Changes to a minibinder against an archaeal PIN domain protein

The target is a PIN domain-containing protein from Archaea, possibly a single domain of a longer chain. Its binding site is mostly helical, a patch of aromatic and aliphatic side chains with charged residues and loops alongside.

Target sequence: MPVLDTVVLFGAVDPKDAAHDKSKRFLARLAEPDYYLASFALLEFDIVMKSRGFSYKQRMLQHALLAKDYPPSTVKVRALSPTVLYLSDKIEGEEGTDYFDAGVAAEAKVLDGKVVSTDKVFDKLKGLKRIW

The starting binder has 67 residues and meets the site with two helices, the loop between them and a C-terminal tail.

Starting sequence: DEERERLMREFERESERRAMEAVEEAERDPSSEFAGEFTERDVLESVEAWVRFFFDGDDSDYRRRRR

Predicted structure:
Amino acid sequence: MPVLDTVVLFGAVDPKDAAHDKSKRFLARLAEPDYYLASFALLEFDIVMKSRGFSYKQRMLQHALLAKDYPPSTVKVRALSPTVLYLSDKIEGEEGTDYFDAGVAAEAKVLDGKVVSTDKVFDKLKGLKRIW
Amino acid sequence: DEERERLMREFERESERRAMEAVEEAERDPSSEFAGEFTERDVLESVEAWVRFFFDGDDSDYRRRRR
């Protein structure tokens, strides 16, 4: 039950990224019953845009485009829960990861521990298998 | 270089086309929550922000997109 990390969203948008085509292929797999997009990845995507000067209208437009391409009827994003956040906090504090990476890892660990990402940080986290 | 410039212009053109199509489609759908929310100017400014994000910098690692 692989969980897609933020880098897959940015990779699919950036045509010069070496991971562009593979990122698009992984995003297309969200239509499969066992593939999930991390809630932390969606939030990080929005926050990164905001921190880099995208206006609220520009962010709204990007999310409208995503909603068109990946409608809720086919794209699975698991709701955040206190259990996921508890585990995320634990991973961040005990394994020293970035806030959003810990969140994605927690979302994967409540499933079967599989994360789709180019980021090798997930190779260092207990109980995770990085898929790329 | 020349390939980077070509990629940037292709990205700009395709992004504008795709976004304009989505906005126009929403205007034709009376049930769409997006209808009336976006102008052509909004599309152009959004694409410009993405071009700047991916192509205007030195070769900074954009994989740290949070910062």

All structures and binding effects here are model predictions, and experiments might show something different. Each mutant is compared with the parent sequence, the best design up to that point, and every change is in the binder.

1. The change p.Glu45Ala, in the second helix, leaves predicted binding about the same. The hydrogen bond to target Gln58 involves the backbone and survives with alanine, so the glutamate side chain seems dispensable. The parent sequence stands.

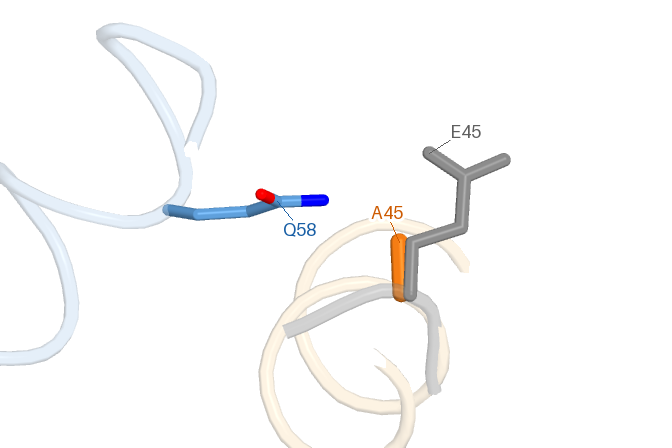
The p.Glu45Ala change beside target Gln58, with the old side chain gray, the new one orange and the target blue. The close-ups each come from a single predicted structure, whose polar contacts are dashed; the description keeps to bonds found in a majority of the models.

2. In the tail, p.Arg66Ile is predicted to bind about as well as the parent sequence and is not kept. Arginine rests against target Val48, whereas isoleucine finds no lasting partner, which suggests that this contact is worth little.

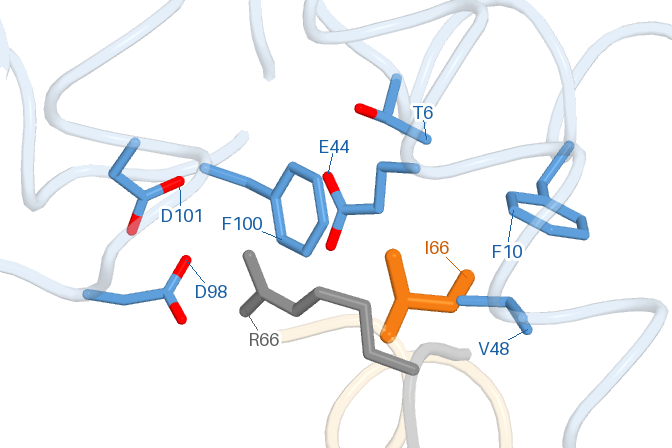
The p.Arg66Ile change with nearby target residues, including Glu44, Val48 and Asp98.

3. The p.Phe38Asp mutant, altered in the connecting loop, is far less likely to bind, by the model. Phenylalanine lies against target Met60, Leu61 and Ala64, and with aspartate the binder can no longer be placed reliably. A small, charged side chain is probably a poor substitute for a ring covering this nonpolar surface. Phenylalanine stays.

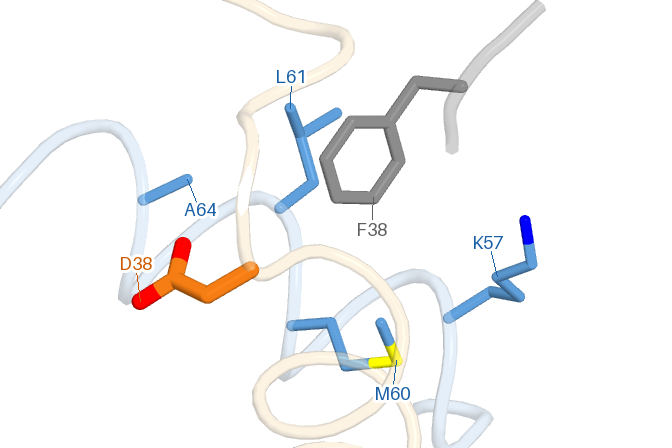
The p.Phe38Asp mutant laid onto the parent's pose, with target Lys57, Met60, Leu61 and Ala64.

4. Back in the tail, p.Arg66Tyr makes no appreciable difference to predicted binding. Tyrosine keeps the contact with target Val48 and also touches and hydrogen-bonds to target Glu44. The extra contacts bring no evident benefit, and the change is dropped.

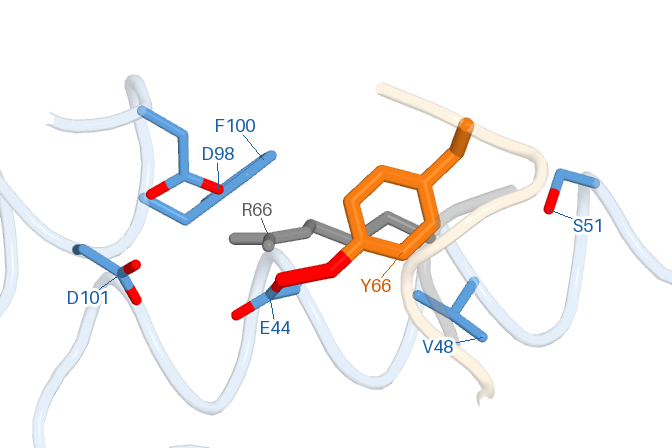
The p.Arg66Tyr change among target residues including Glu44, Val48 and Ser51.

5. With p.Arg4Glu, in the first helix, the design is expected to be neither a stronger nor a weaker binder. A like-charge pairing with target Lys16 becomes a salt bridge, and binder Phe55 gains a contact with target Pro15. Water may screen these charges enough to make their sign unimportant. Arginine is retained.

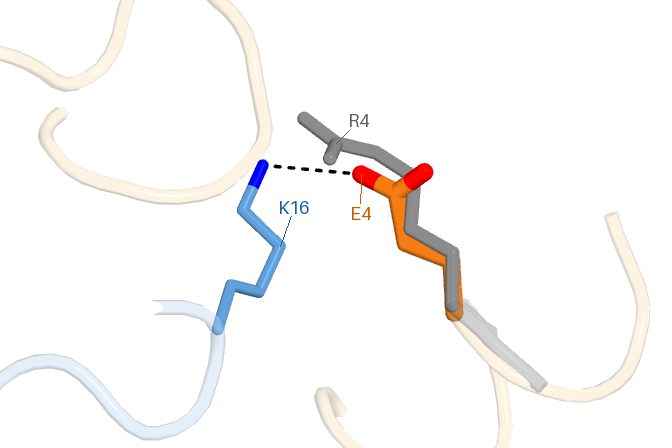
The p.Arg4Glu change next to target Lys16.

6. The change p.Asp42Phe, in the second helix, is predicted to weaken binding greatly and is discarded. Aspartate forms a salt bridge with target Lys57, while the mutant has no dependable bound arrangement. Either the lost carboxylate or the added bulk could be responsible.

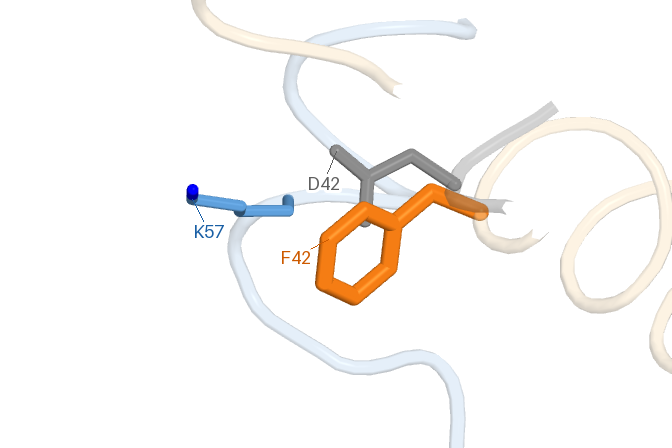
The p.Asp42Phe change with target Lys57.

7. At the C-terminus, p.Arg67Gln leaves the design about as likely to bind, by the model. The salt bridge to target Asp98 goes and glutamine makes no persistent contact, while binder Phe34 picks up target Ala67. The terminal ion pair appears unnecessary, and the parent sequence is unchanged.

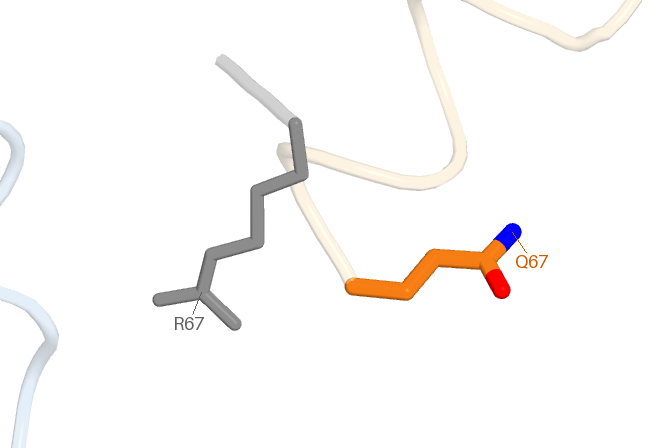
The p.Arg67Gln change, with the old binder laid onto the new pose and no target residue near enough to draw.

8. The p.Phe54Leu mutant, changed in the binder's second helix, is predicted to bind far better and becomes the parent sequence. Like phenylalanine, leucine sits against target Val13 and Asp14, with a backbone hydrogen bond to target Lys16. Binder Phe34 gains target Ala67, but it also does so in mutant 7 without benefit. The contacts therefore do not explain the gain, though the smaller, more flexible side chain may fit more comfortably.

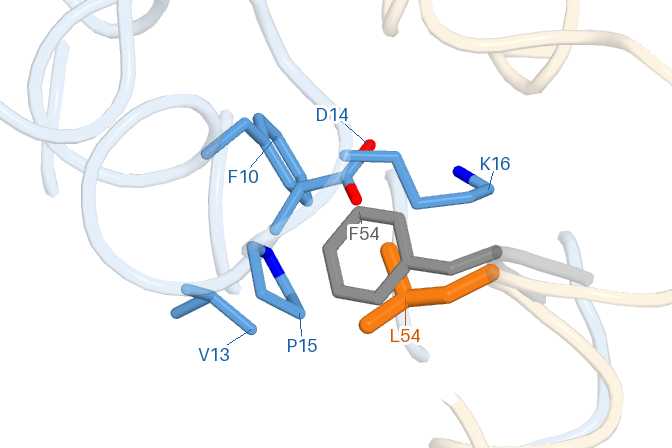
The p.Phe54Leu change with target Phe10, Val13, Asp14, Pro15 and Lys16.

9. Predicted binding is essentially unmoved by p.Arg64Ser, which is not carried forward. Neither side chain holds a contact with the target from this tail position, so there is probably little to gain or lose.

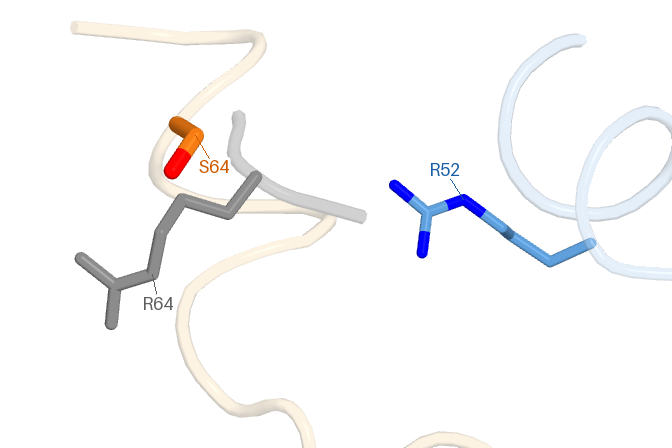
The p.Arg64Ser change and target Arg52.

10. In the first helix, p.Leu7Phe is expected to give a weaker binder. Both side chains touch target Pro15 and Lys16, but in the mutant binder Arg4 loses its packing against that lysine. The ring reaches no new partner and may disturb the local fit, so leucine stays.

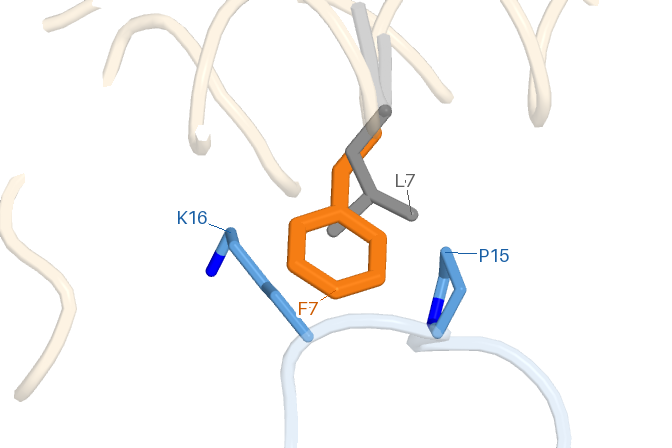
The p.Leu7Phe change beside target Pro15 and Lys16.

11. Further along that helix, p.Ala22Phe is predicted to strengthen binding and joins the parent sequence. Alanine touches only target Lys68, whereas the ring also reaches target Leu61, Ala64 and Leu65. Covering this nonpolar helix face is the likely benefit. Elsewhere, binder Asp42 settles against target Lys57, binder Arg63 gains a salt bridge to target Asp5, and binder Phe34 loses target Ala67.

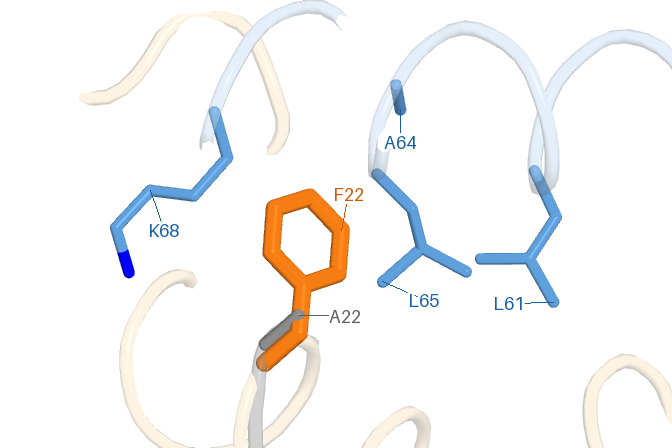
The p.Ala22Phe change with target Leu61, Ala64, Leu65 and Lys68.

12. On this new background, p.Glu45Ala is again predicted to bind about equally well and is not adopted. Glutamate now only grazes target Gln58, and alanine makes a backbone hydrogen bond to it, apparently too small an adjustment to matter.

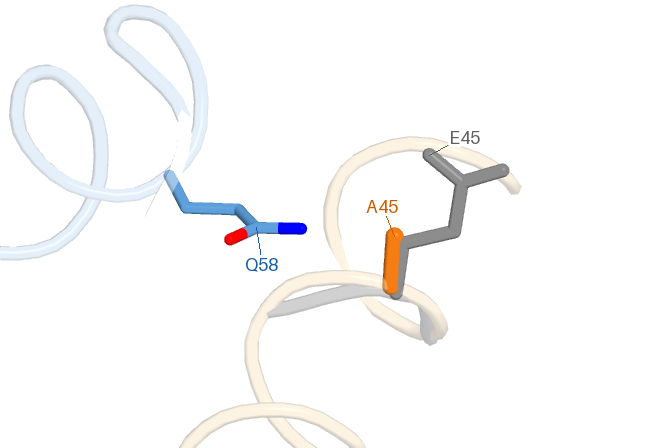
The p.Glu45Ala change near target Gln58.

13. The p.Asp42Ser mutant is predicted to bind far worse and is set aside. Aspartate lies against target Lys57 in the parent sequence, and with serine the binder's placement becomes uncertain. Since a small polar residue and a large aromatic one both fare badly, bulk alone is an unlikely explanation. The common loss is the carboxylate, which probably helps to position the binder at that lysine.

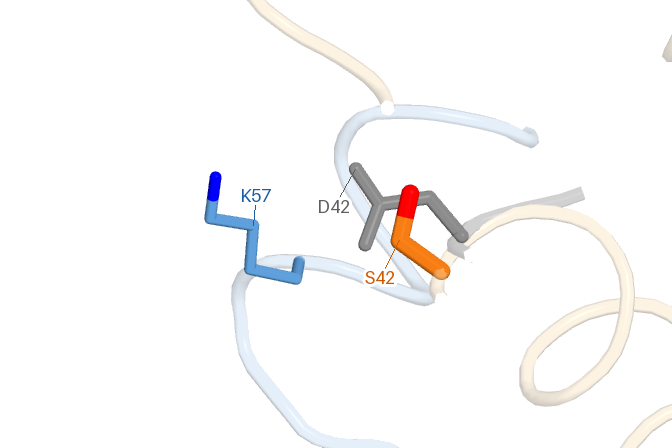
The p.Asp42Ser change next to target Lys57.

14. The change p.Glu45Asn has no clear effect on predicted binding, so glutamate remains. As with alanine, a glancing contact with target Gln58 gives way to a backbone hydrogen bond. The position seems indifferent among these three side chains.

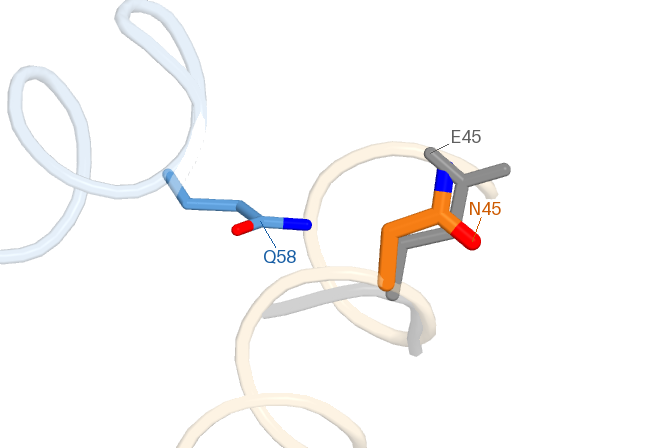
The p.Glu45Asn change with target Gln58.

15. Near the N-terminus, p.Arg4Lys is about as likely to bind as the parent sequence, by the model, and is not kept. Arginine lies against target Lys16, while the new lysine has no stable contact, and binder Tyr62 gains a hydrogen bond to target Asp17. Together with mutant 5, this suggests that binder position 4 contributes little.

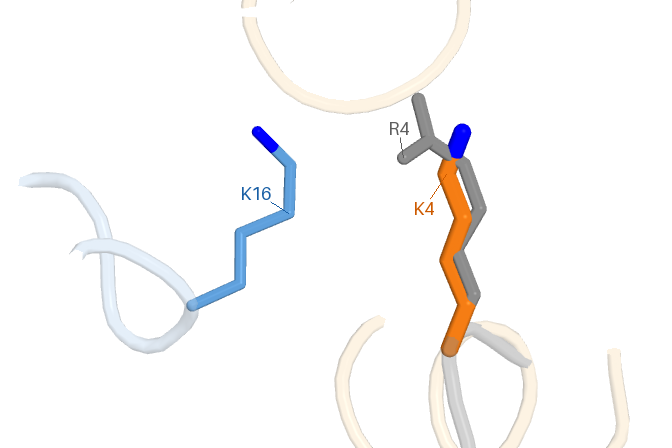
The p.Arg4Lys change and target Lys16.

16. In the second helix, p.Ser46Leu is expected to make a stronger binder and is carried forward. Serine touches only target Gln58, while leucine extends to target Phe54, Leu61 and Gln62 as well. Binder Ala19 also comes against target Leu65. Leucine plausibly fills a partly nonpolar space that serine is too short and polar to use.

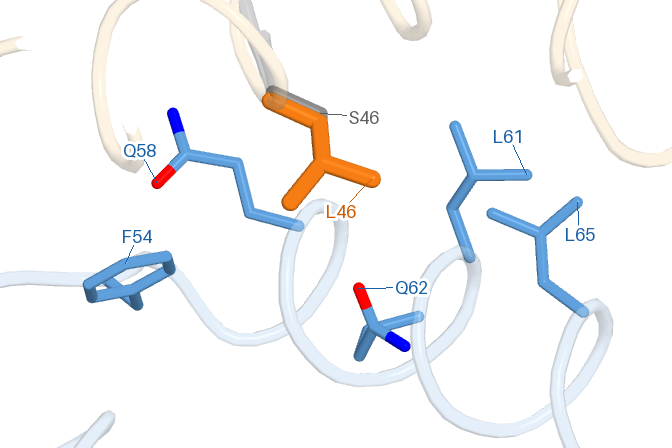
The p.Ser46Leu change with target Phe54, Gln58, Leu61, Gln62 and Leu65.

17. In the tail, p.Arg65Asp is predicted to bind much as the parent sequence does and is not adopted. Arginine sits near the like charge of target Arg52. Aspartate touches that residue, forms a salt bridge with it and adds a backbone hydrogen bond to target Ser51. Solvent exposure and tail mobility may offset the better charge match.

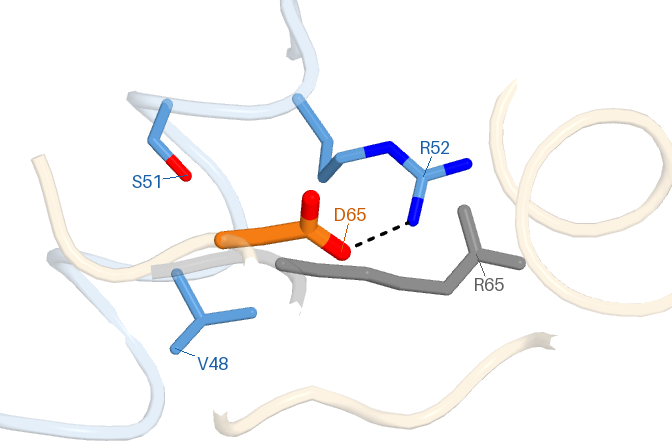
The p.Arg65Asp change with target Val48, Ser51 and Arg52.

The best design overall is mutant 16, which combines p.Ala22Phe, p.Ser46Leu and p.Phe54Leu. It is predicted to bind far better than the starting design, and its interface is modelled with confidence.

Final sequence: DEERERLMREFERESERRAMEFVEEAERDPSSEFAGEFTERDVLELVEAWVRFLFDGDDSDYRRRRR

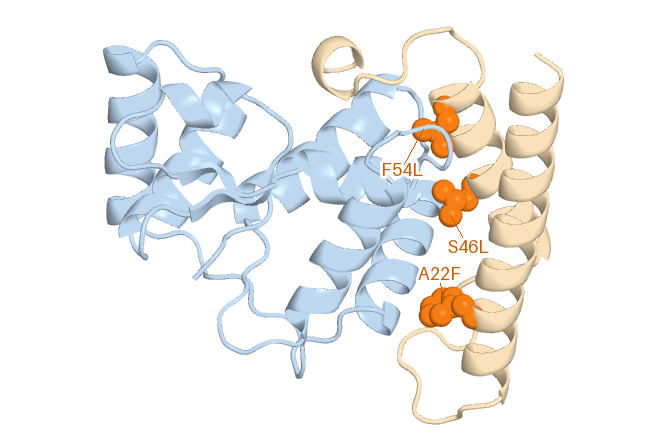
The whole final complex, with the target pale blue, the binder pale orange and the side chains that differ from the start as orange spheres.

Against this target, the predictions favor well-fitted hydrophobic side chains. Binder Phe22, Phe38 and Leu46 all converge on target Leu61 and cover the helix around it. Binder Trp50 and Phe53 lie against target Phe10, Phe54 and their neighbors and look central, although no mutant tests them. Beside the target stretch from Val13 to Lys16, leucine is favored over phenylalanine at both binder positions 7 and 54, so a larger side chain is not always an advantage.

The predictions also favor keeping binder Asp42 beside target Lys57. They argue against removing that carboxylate or replacing binder Phe38 with an acid. The changes tried at binder positions 4, 45 and 64 to 67 leave predicted binding about the same even when they add salt bridges or hydrogen bonds, which makes the nonpolar fit the more promising place to work.